This site on a surface-adhesin E family protein from the Acinetobacter calcoaceticus/baumannii complex poses a problem of mixed chemistry. Tyrosines and valines lie among acidic and basic side chains, so a binder must cover greasy surface without burying unpaired charges.

Target: MNMKFKLLFLLTLTIFINQSIFANMKVLMHSDEKQDTHVLKNTITQVKSNIKRYWLETRYKEDVEYQNTIVYKKGQYTKELYESNCQQNTYKNLVRIVYNEDNTVQDSFTRTDKEIVVKHVVPESNGEEVQNYVCKN

Starting minibinder, 72 residues: MTKEELIEYLKVLLREALKRVLGDSVSEEEIDEAVEEFSKKLEELDDDGDFSDAEEDLIVRAFVLQWKRARQ

The predicted pose of the binder on its target:
């Protein structure tokens, strides 16, 4: 194996490693027949002692209905900004953005103080899995 | 959270969602009517008001879409 081939191999390996790092930016938290939810790992920040802020992304794999109304269409996704209190085991939703499959924004909601509710993590829920992950990282 | 507290919270979310989705095309009187209709439907549920965050979102968003369709 000559020097030019060894250098090309090393350059390709470096590119591949970098692509793998970017591919791990989303961590799967929940998956079922209707939806996948990921934590956007690179968005986890500590805003205060014991307080983490992070984005979740939920992608809908089929239409989601409530009371005979399609609320989300297959291919739509949401991004939500949360804050979690890792000491009190609580969380709150700050922002919800609904995207169409073509990446255009359908709706965007930034919660006011009156719209924000602090909720306690429910044991054995999908929310507990998210809370445990973000509070470790 | 009691059922009564949850209903009041969801009414706040509905009011804000109607304003953001429909903007100036909806009057305060129309919003008040929508919120009252929503409240009646929630009171009729046999549920004890223990909804997940996902269910709360679905409930409010479904009503906005239904109401928007009915007014078109």
């Amino acid at each position: 194996m000559n020097m030019k081939f060894k250098l090309l191999f090393l350059l390709t390996l470096t590119i591949f490693i970098n692509q793998s790092i970017f591919a791990n930016m989303k961590v799967l938290m929940h998956s079922d027949e209707k939806q996948d939810t990921h934590v956007l790992k690179n968005t986890i920040t500590q805003v205060k002692s014991n307080i983490k802020r992070y984005w979740l992304e939920t992608r809908y794999k089929e239409d989601v209905e409530y009371q005979n109304t399609i609320v989300y269409k297959k291919g739509q996704y949401t991004k939500e900004l949360y804050e979690s209190n890792c000491q009190q085991n609580t969380y709150k939703n700050l922002v919800r953005i609904v995207y169409n499959e073509d990446n255009t924004v359908q709706d965007s909601f930034t919660r006011t103080d009156k719209e924000i509710v602090v909720k306690h993590v429910v044991p054995e829920s999908n929310g507990e899995e998210v809370q445990n992950y973000v509070c470790k990282n | 959270m009691t059922k009564e507290e949850l209903i009041e919270y969801l009414k706040v979310l509905l009011r804000e969602a109607l304003k953001r989705v429909l903007g100036d095309s909806v009057s305060e009187e129309e919003i008040d009517e929508a919120v009252e209709e929503f409240s009646k439907k929630l009171e009729e549920l046999d549920d004890d008001g223990d909804f997940s965050d996902a269910e709360e979102d679905l409930i409010v968003r479904a009503f906005v879409l239904q109401w928007k369709r009915a007014r078109q």

Nothing here is measured: every structure and outcome comes from computational prediction. Each mutant is built on the working design, the best so far, and only a winner's mutations carry forward.

## Mutant 1: V21L/D57W

Against the working design, V21L/D57W loses on predicted affinity. Binder Leu21 gains contact with target Asp107, and Trp57 lies against target Arg96 and Phe109. Gone are Asp57's salt bridge to Arg96 and hydrogen bond to target Tyr72, which may outweigh the added packing.

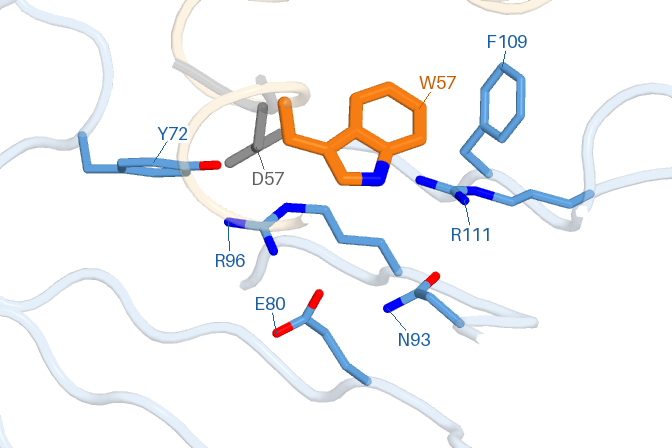
D57W near target Tyr72, Arg96 and Phe109, with the old side chain gray, the new one orange and target residues blue. These views use one predicted model apiece and draw its polar contacts as dashes; the discussion ignores those that don't recur across predictions.

## Mutant 2: R20M/D53G

What R20M/D53G does to modelled binding is weaken it. Binder Met20 keeps contact with target Phe109 and adds Ser108. Gly53 gives up the aspartate's bonds to target Tyr91 and Lys119, and its flexibility may also loosen the binder's third helix.

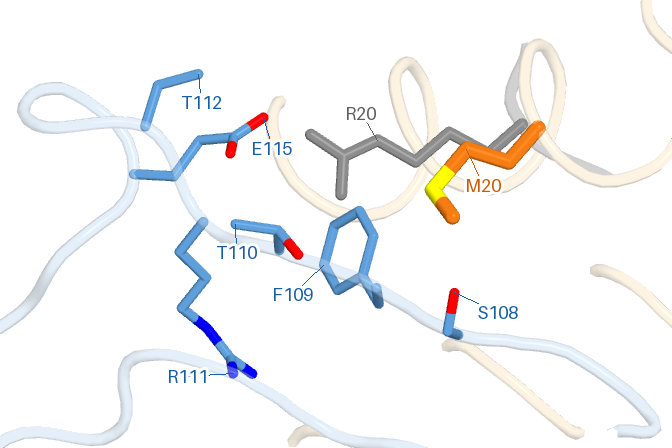
R20M near target Ser108, Phe109 and Glu115.

## Mutant 3: D57V

Flagging D57V: predicted looser than the working design. Valine still touches target Arg96 but can neither pair with its charge nor hydrogen-bond to target Tyr72. This lone mutation suggests that binder position 57 needs its carboxylate.

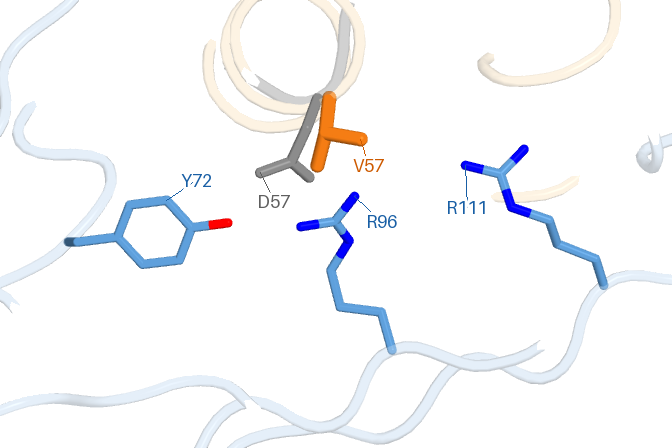
D57V near target Tyr72, Arg96 and Arg111.

## Mutant 4: F51L

Against the working design, F51L wins on computed affinity and is kept. Binder Phe51, in a loop, has no lasting target contact, whereas Leu51 makes a backbone hydrogen bond to target Lys119. Binder Asp53 switches its hydrogen bond from target Tyr91 to Tyr82, and binder Val12 gains target Lys114. The smaller side chain may let the loop settle differently.

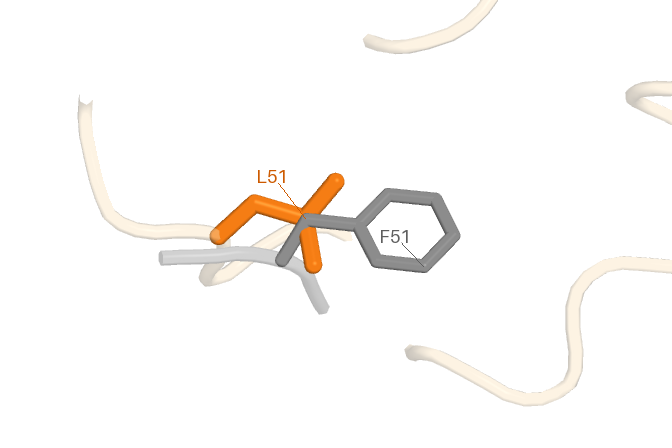
F51L, with no target residue near enough to draw.

## Mutant 5: V12W/D53S

The expected effect of V12W/D53S is to weaken binding. Binder Trp12 reaches target Glu115 as well as Lys114. Ser53 rests on target Asn93, lacking the aspartate's hydrogen bond to target Tyr82 and salt bridge to Lys119. Either those losses or tryptophan's bulk could be responsible.

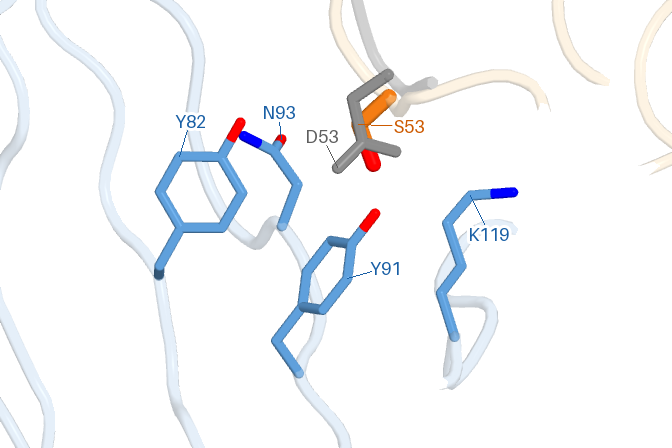
D53S near target Tyr82, Asn93 and Lys119.

## Mutant 6: R61M/L65D

Flagging R61M/L65D: predicted far looser than the working design. The mutant cannot be placed reliably, so its contacts are unknown. Methionine cannot reproduce binder Arg61's salt bridge to target Asp107, and is a poor substitute in its hydrogen bond to Gln106. Asp65 introduces charge where leucine covered target Thr69.

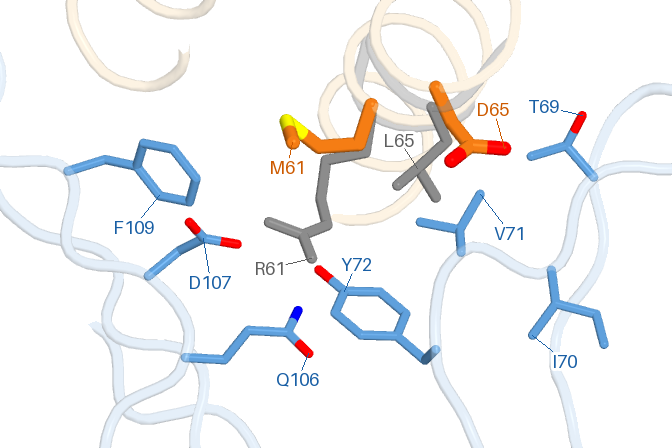
R61M/L65D near target Thr69, Gln106 and Asp107.

## Mutant 7: M1Q/L13A

Against the working design, M1Q/L13A loses on modelled affinity. Binder Met1 touches target Val117 and binder Leu13 touches target Glu115; neither replacement holds a contact. Binder Tyr9 also loses its hydrogen bond to the Glu115 backbone, suggesting that the first helix sits differently.

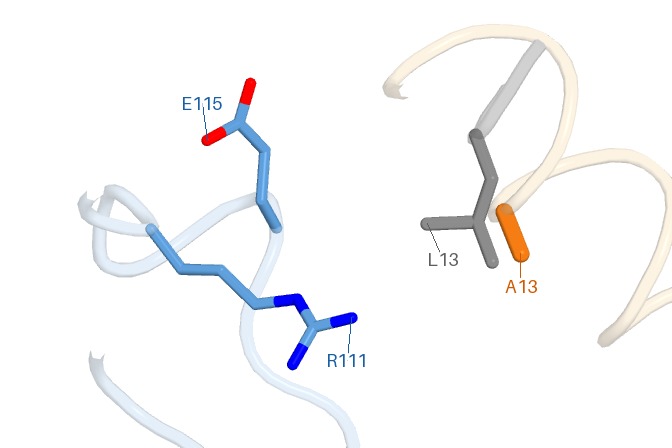
L13A near target Arg111 and Glu115.

## Mutant 8: L58K/L65K

What L58K/L65K does to predicted binding is strengthen it, and both mutations carry forward. Binder Lys58 retains leucine's contacts with target Val64 and Val71 but drops Tyr66 and Tyr72. Lys65 still covers target Thr69 and adds a hydrogen bond to the target's Ile70 backbone. That bond may offset the lost packing, though neither mutation is tested alone.

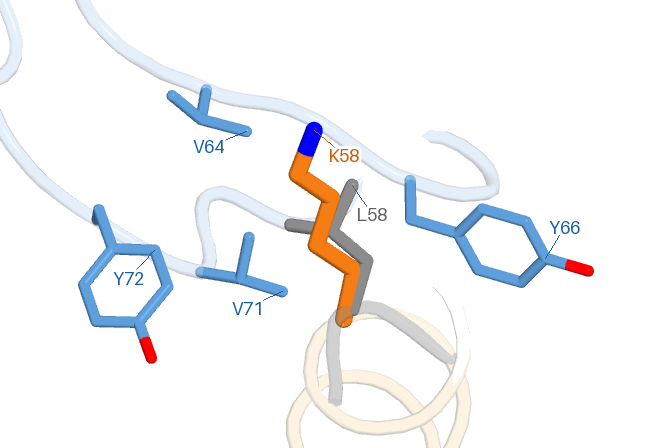
L58K near target Val64, Tyr66, Val71 and Tyr72.

## Mutant 9: K41N

Flagging K41N: computed to bind far more loosely than the working design. Neither lysine nor asparagine at this position in the binder's second helix keeps a target contact, so the contacts do not explain the drop.

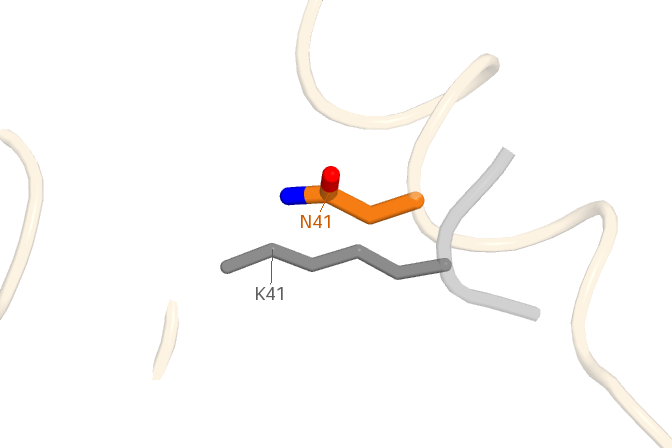
K41N, with no target residue within drawing range.

## Mutant 10: V12A/E56Q

Against the working design, V12A/E56Q loses heavily on predicted affinity. Binder Ala12 gives up target Lys114 and only grazes Glu115, while neutral Gln56 forfeits the salt bridge to target Lys119. Binder Leu13 also loses its packing on Glu115, and Arg20 its salt bridge there, so the damage appears to spread.

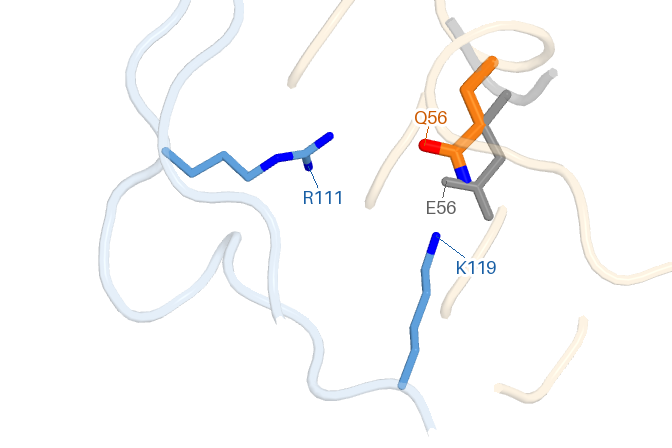
E56Q near target Arg111 and Lys119.

## Mutant 11: A62D/K65Q

The modelled effect of A62D/K65Q is to weaken binding sharply, and no dependable arrangement emerges. Binder Ala62 fits against target Tyr66 and Thr69, where a carboxylate would probably be costly to bury. Replacing binder Lys65 may also disturb its bond to the target's Ile70 backbone.

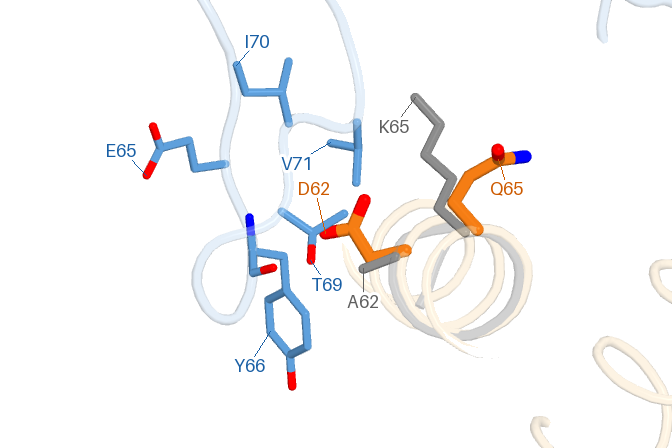
A62D/K65Q overlaid on the earlier design's pose, near target Tyr66, Thr69 and Ile70.

## Mutant 12: Y9L/L13M

Flagging Y9L/L13M: expected to be much looser than the working design. Its placement is too uncertain to read new contacts. Leucine lacks the hydroxyl that lets binder Tyr9 bond to the target's Glu115 backbone, and methionine may unsettle binder Leu13's packing on the same residue.

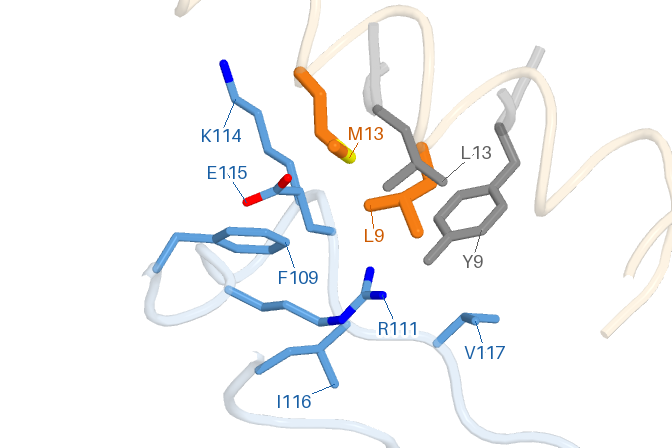
Y9L/L13M overlaid on the earlier design's pose, near target Arg111, Glu115 and Val117.

## Mutant 13: D53P/K58I

Against the working design, D53P/K58I wins on predicted affinity, and both mutations stay. Binder Pro53 trades aspartate's side-chain bonds for broader packing across target Tyr82, Tyr91, Asn93 and Lys119, keeping a backbone hydrogen bond to Arg96. Ile58 recovers target Tyr66 and Tyr72 while holding Val64 and Val71. Both nonpolar side chains plausibly suit these aromatic patches, but their contributions cannot be separated.

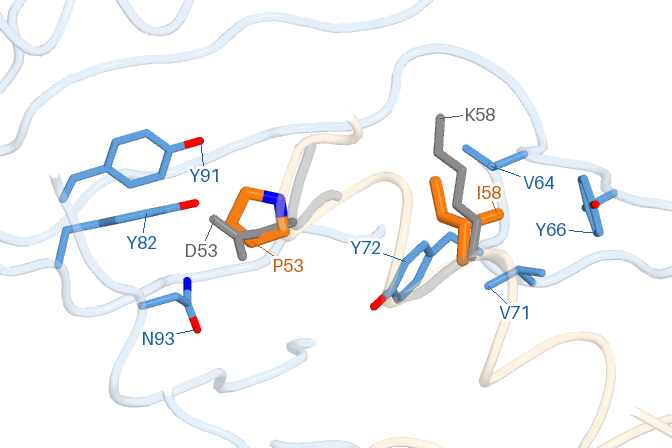
D53P/K58I near target Tyr66, Tyr72, Tyr82 and Tyr91.

## Mutant 14: R20K/K65F

What R20K/K65F does to computed binding is weaken it. Binder Lys20 stays on target Phe109 without arginine's salt bridge to Glu115. Phe65 lies against target Thr69 and Val71 but cannot replace lysine's hydrogen bonds to the backbone of Ile70 and Val71. Lost polar contacts at either position could explain the result.

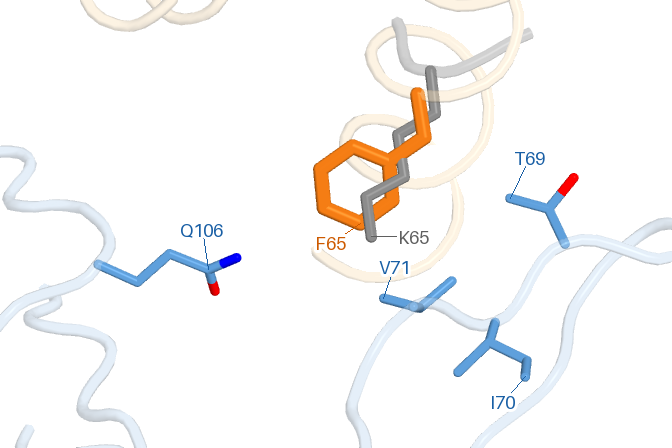
K65F near target Thr69, Ile70 and Val71.

## Mutant 15: K41R/Q66A

Flagging K41R/Q66A: predicted far looser than the working design, with no trustworthy bound structure. Alanine cannot make binder Gln66's hydrogen bonds to target Thr69 and the Gln67 backbone. Binder Lys41 only brushes Gln67, but K41N shows that position to be sensitive, so Q66A cannot be singled out.

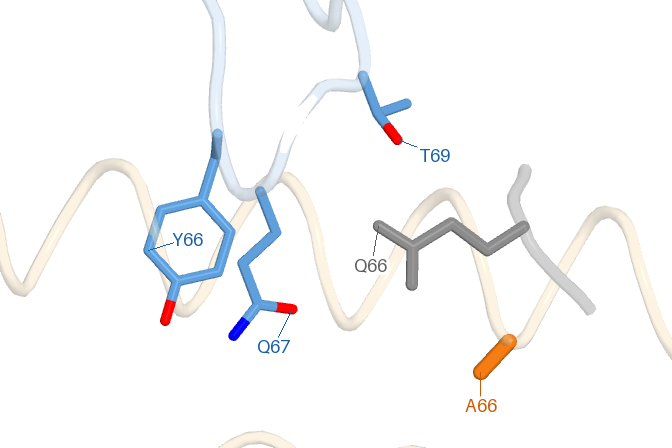
Q66A overlaid on the earlier design's pose, near target Tyr66, Gln67 and Thr69.

## Mutant 16: Y9L/I59V

Against the working design, Y9L/I59V loses on expected affinity. Binder Leu9 keeps target Val117 but loses tyrosine's hydrogen bonds to target Arg111 and the Glu115 backbone. Val59 touches target Tyr66 as isoleucine does, making Y9L the likelier cause, though it is never tested alone.

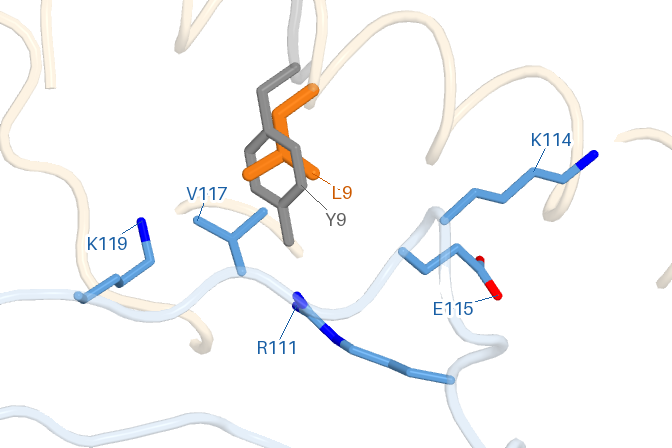
Y9L near target Arg111, Glu115 and Val117.

## Final design

The best design carries F51L/D53P/L58I/L65K. It is predicted to bind far better than the start, with a confidently modelled interface.

Final sequence: MTKEELIEYLKVLLREALKRVLGDSVSEEEIDEAVEEFSKKLEELDDDGDLSPAEEDIIVRAFVKQWKRARQ

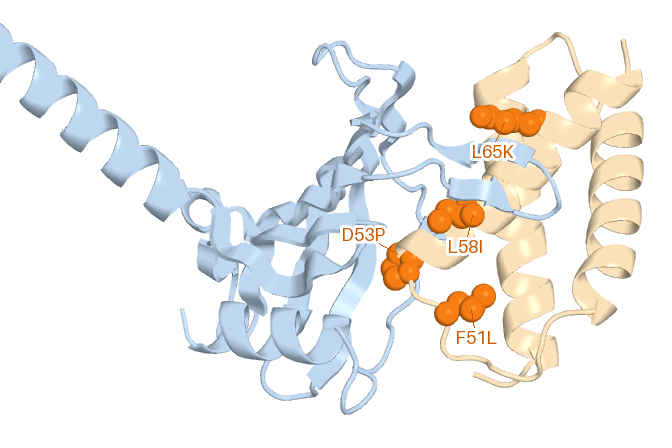
The whole final complex, with the target pale blue, the binder pale orange and side chains that differ from the start as orange spheres.

The predictions favor a third helix in the binder that combines nonpolar packing with matched polar groups. Pro53 and Ile58 cover the target's tyrosine-rich patches, with Ile59 and a small Ala62 against target Tyr66. Binder Glu56, Asp57 and Arg61 pair with target Lys119, Arg96 and Asp107 respectively, and Asp57 has the most direct evidence. Binder Lys65 and Gln66 supply hydrogen bonds to the target backbone.

Elsewhere on the binder, the predictions favor leucine over phenylalanine at 51, a hydrogen-bonding Tyr9, aliphatic Val12 and Leu13, and Arg20 opposite target Glu115. Lys41 is best retained, for reasons the contacts leave open. With the caution that most mutations come in pairs, the predictions disfavor glycine or serine at 53, acids at 62 or 65, and trading the polar bonds at 9, 57, 61 or 65 for hydrophobic contact alone.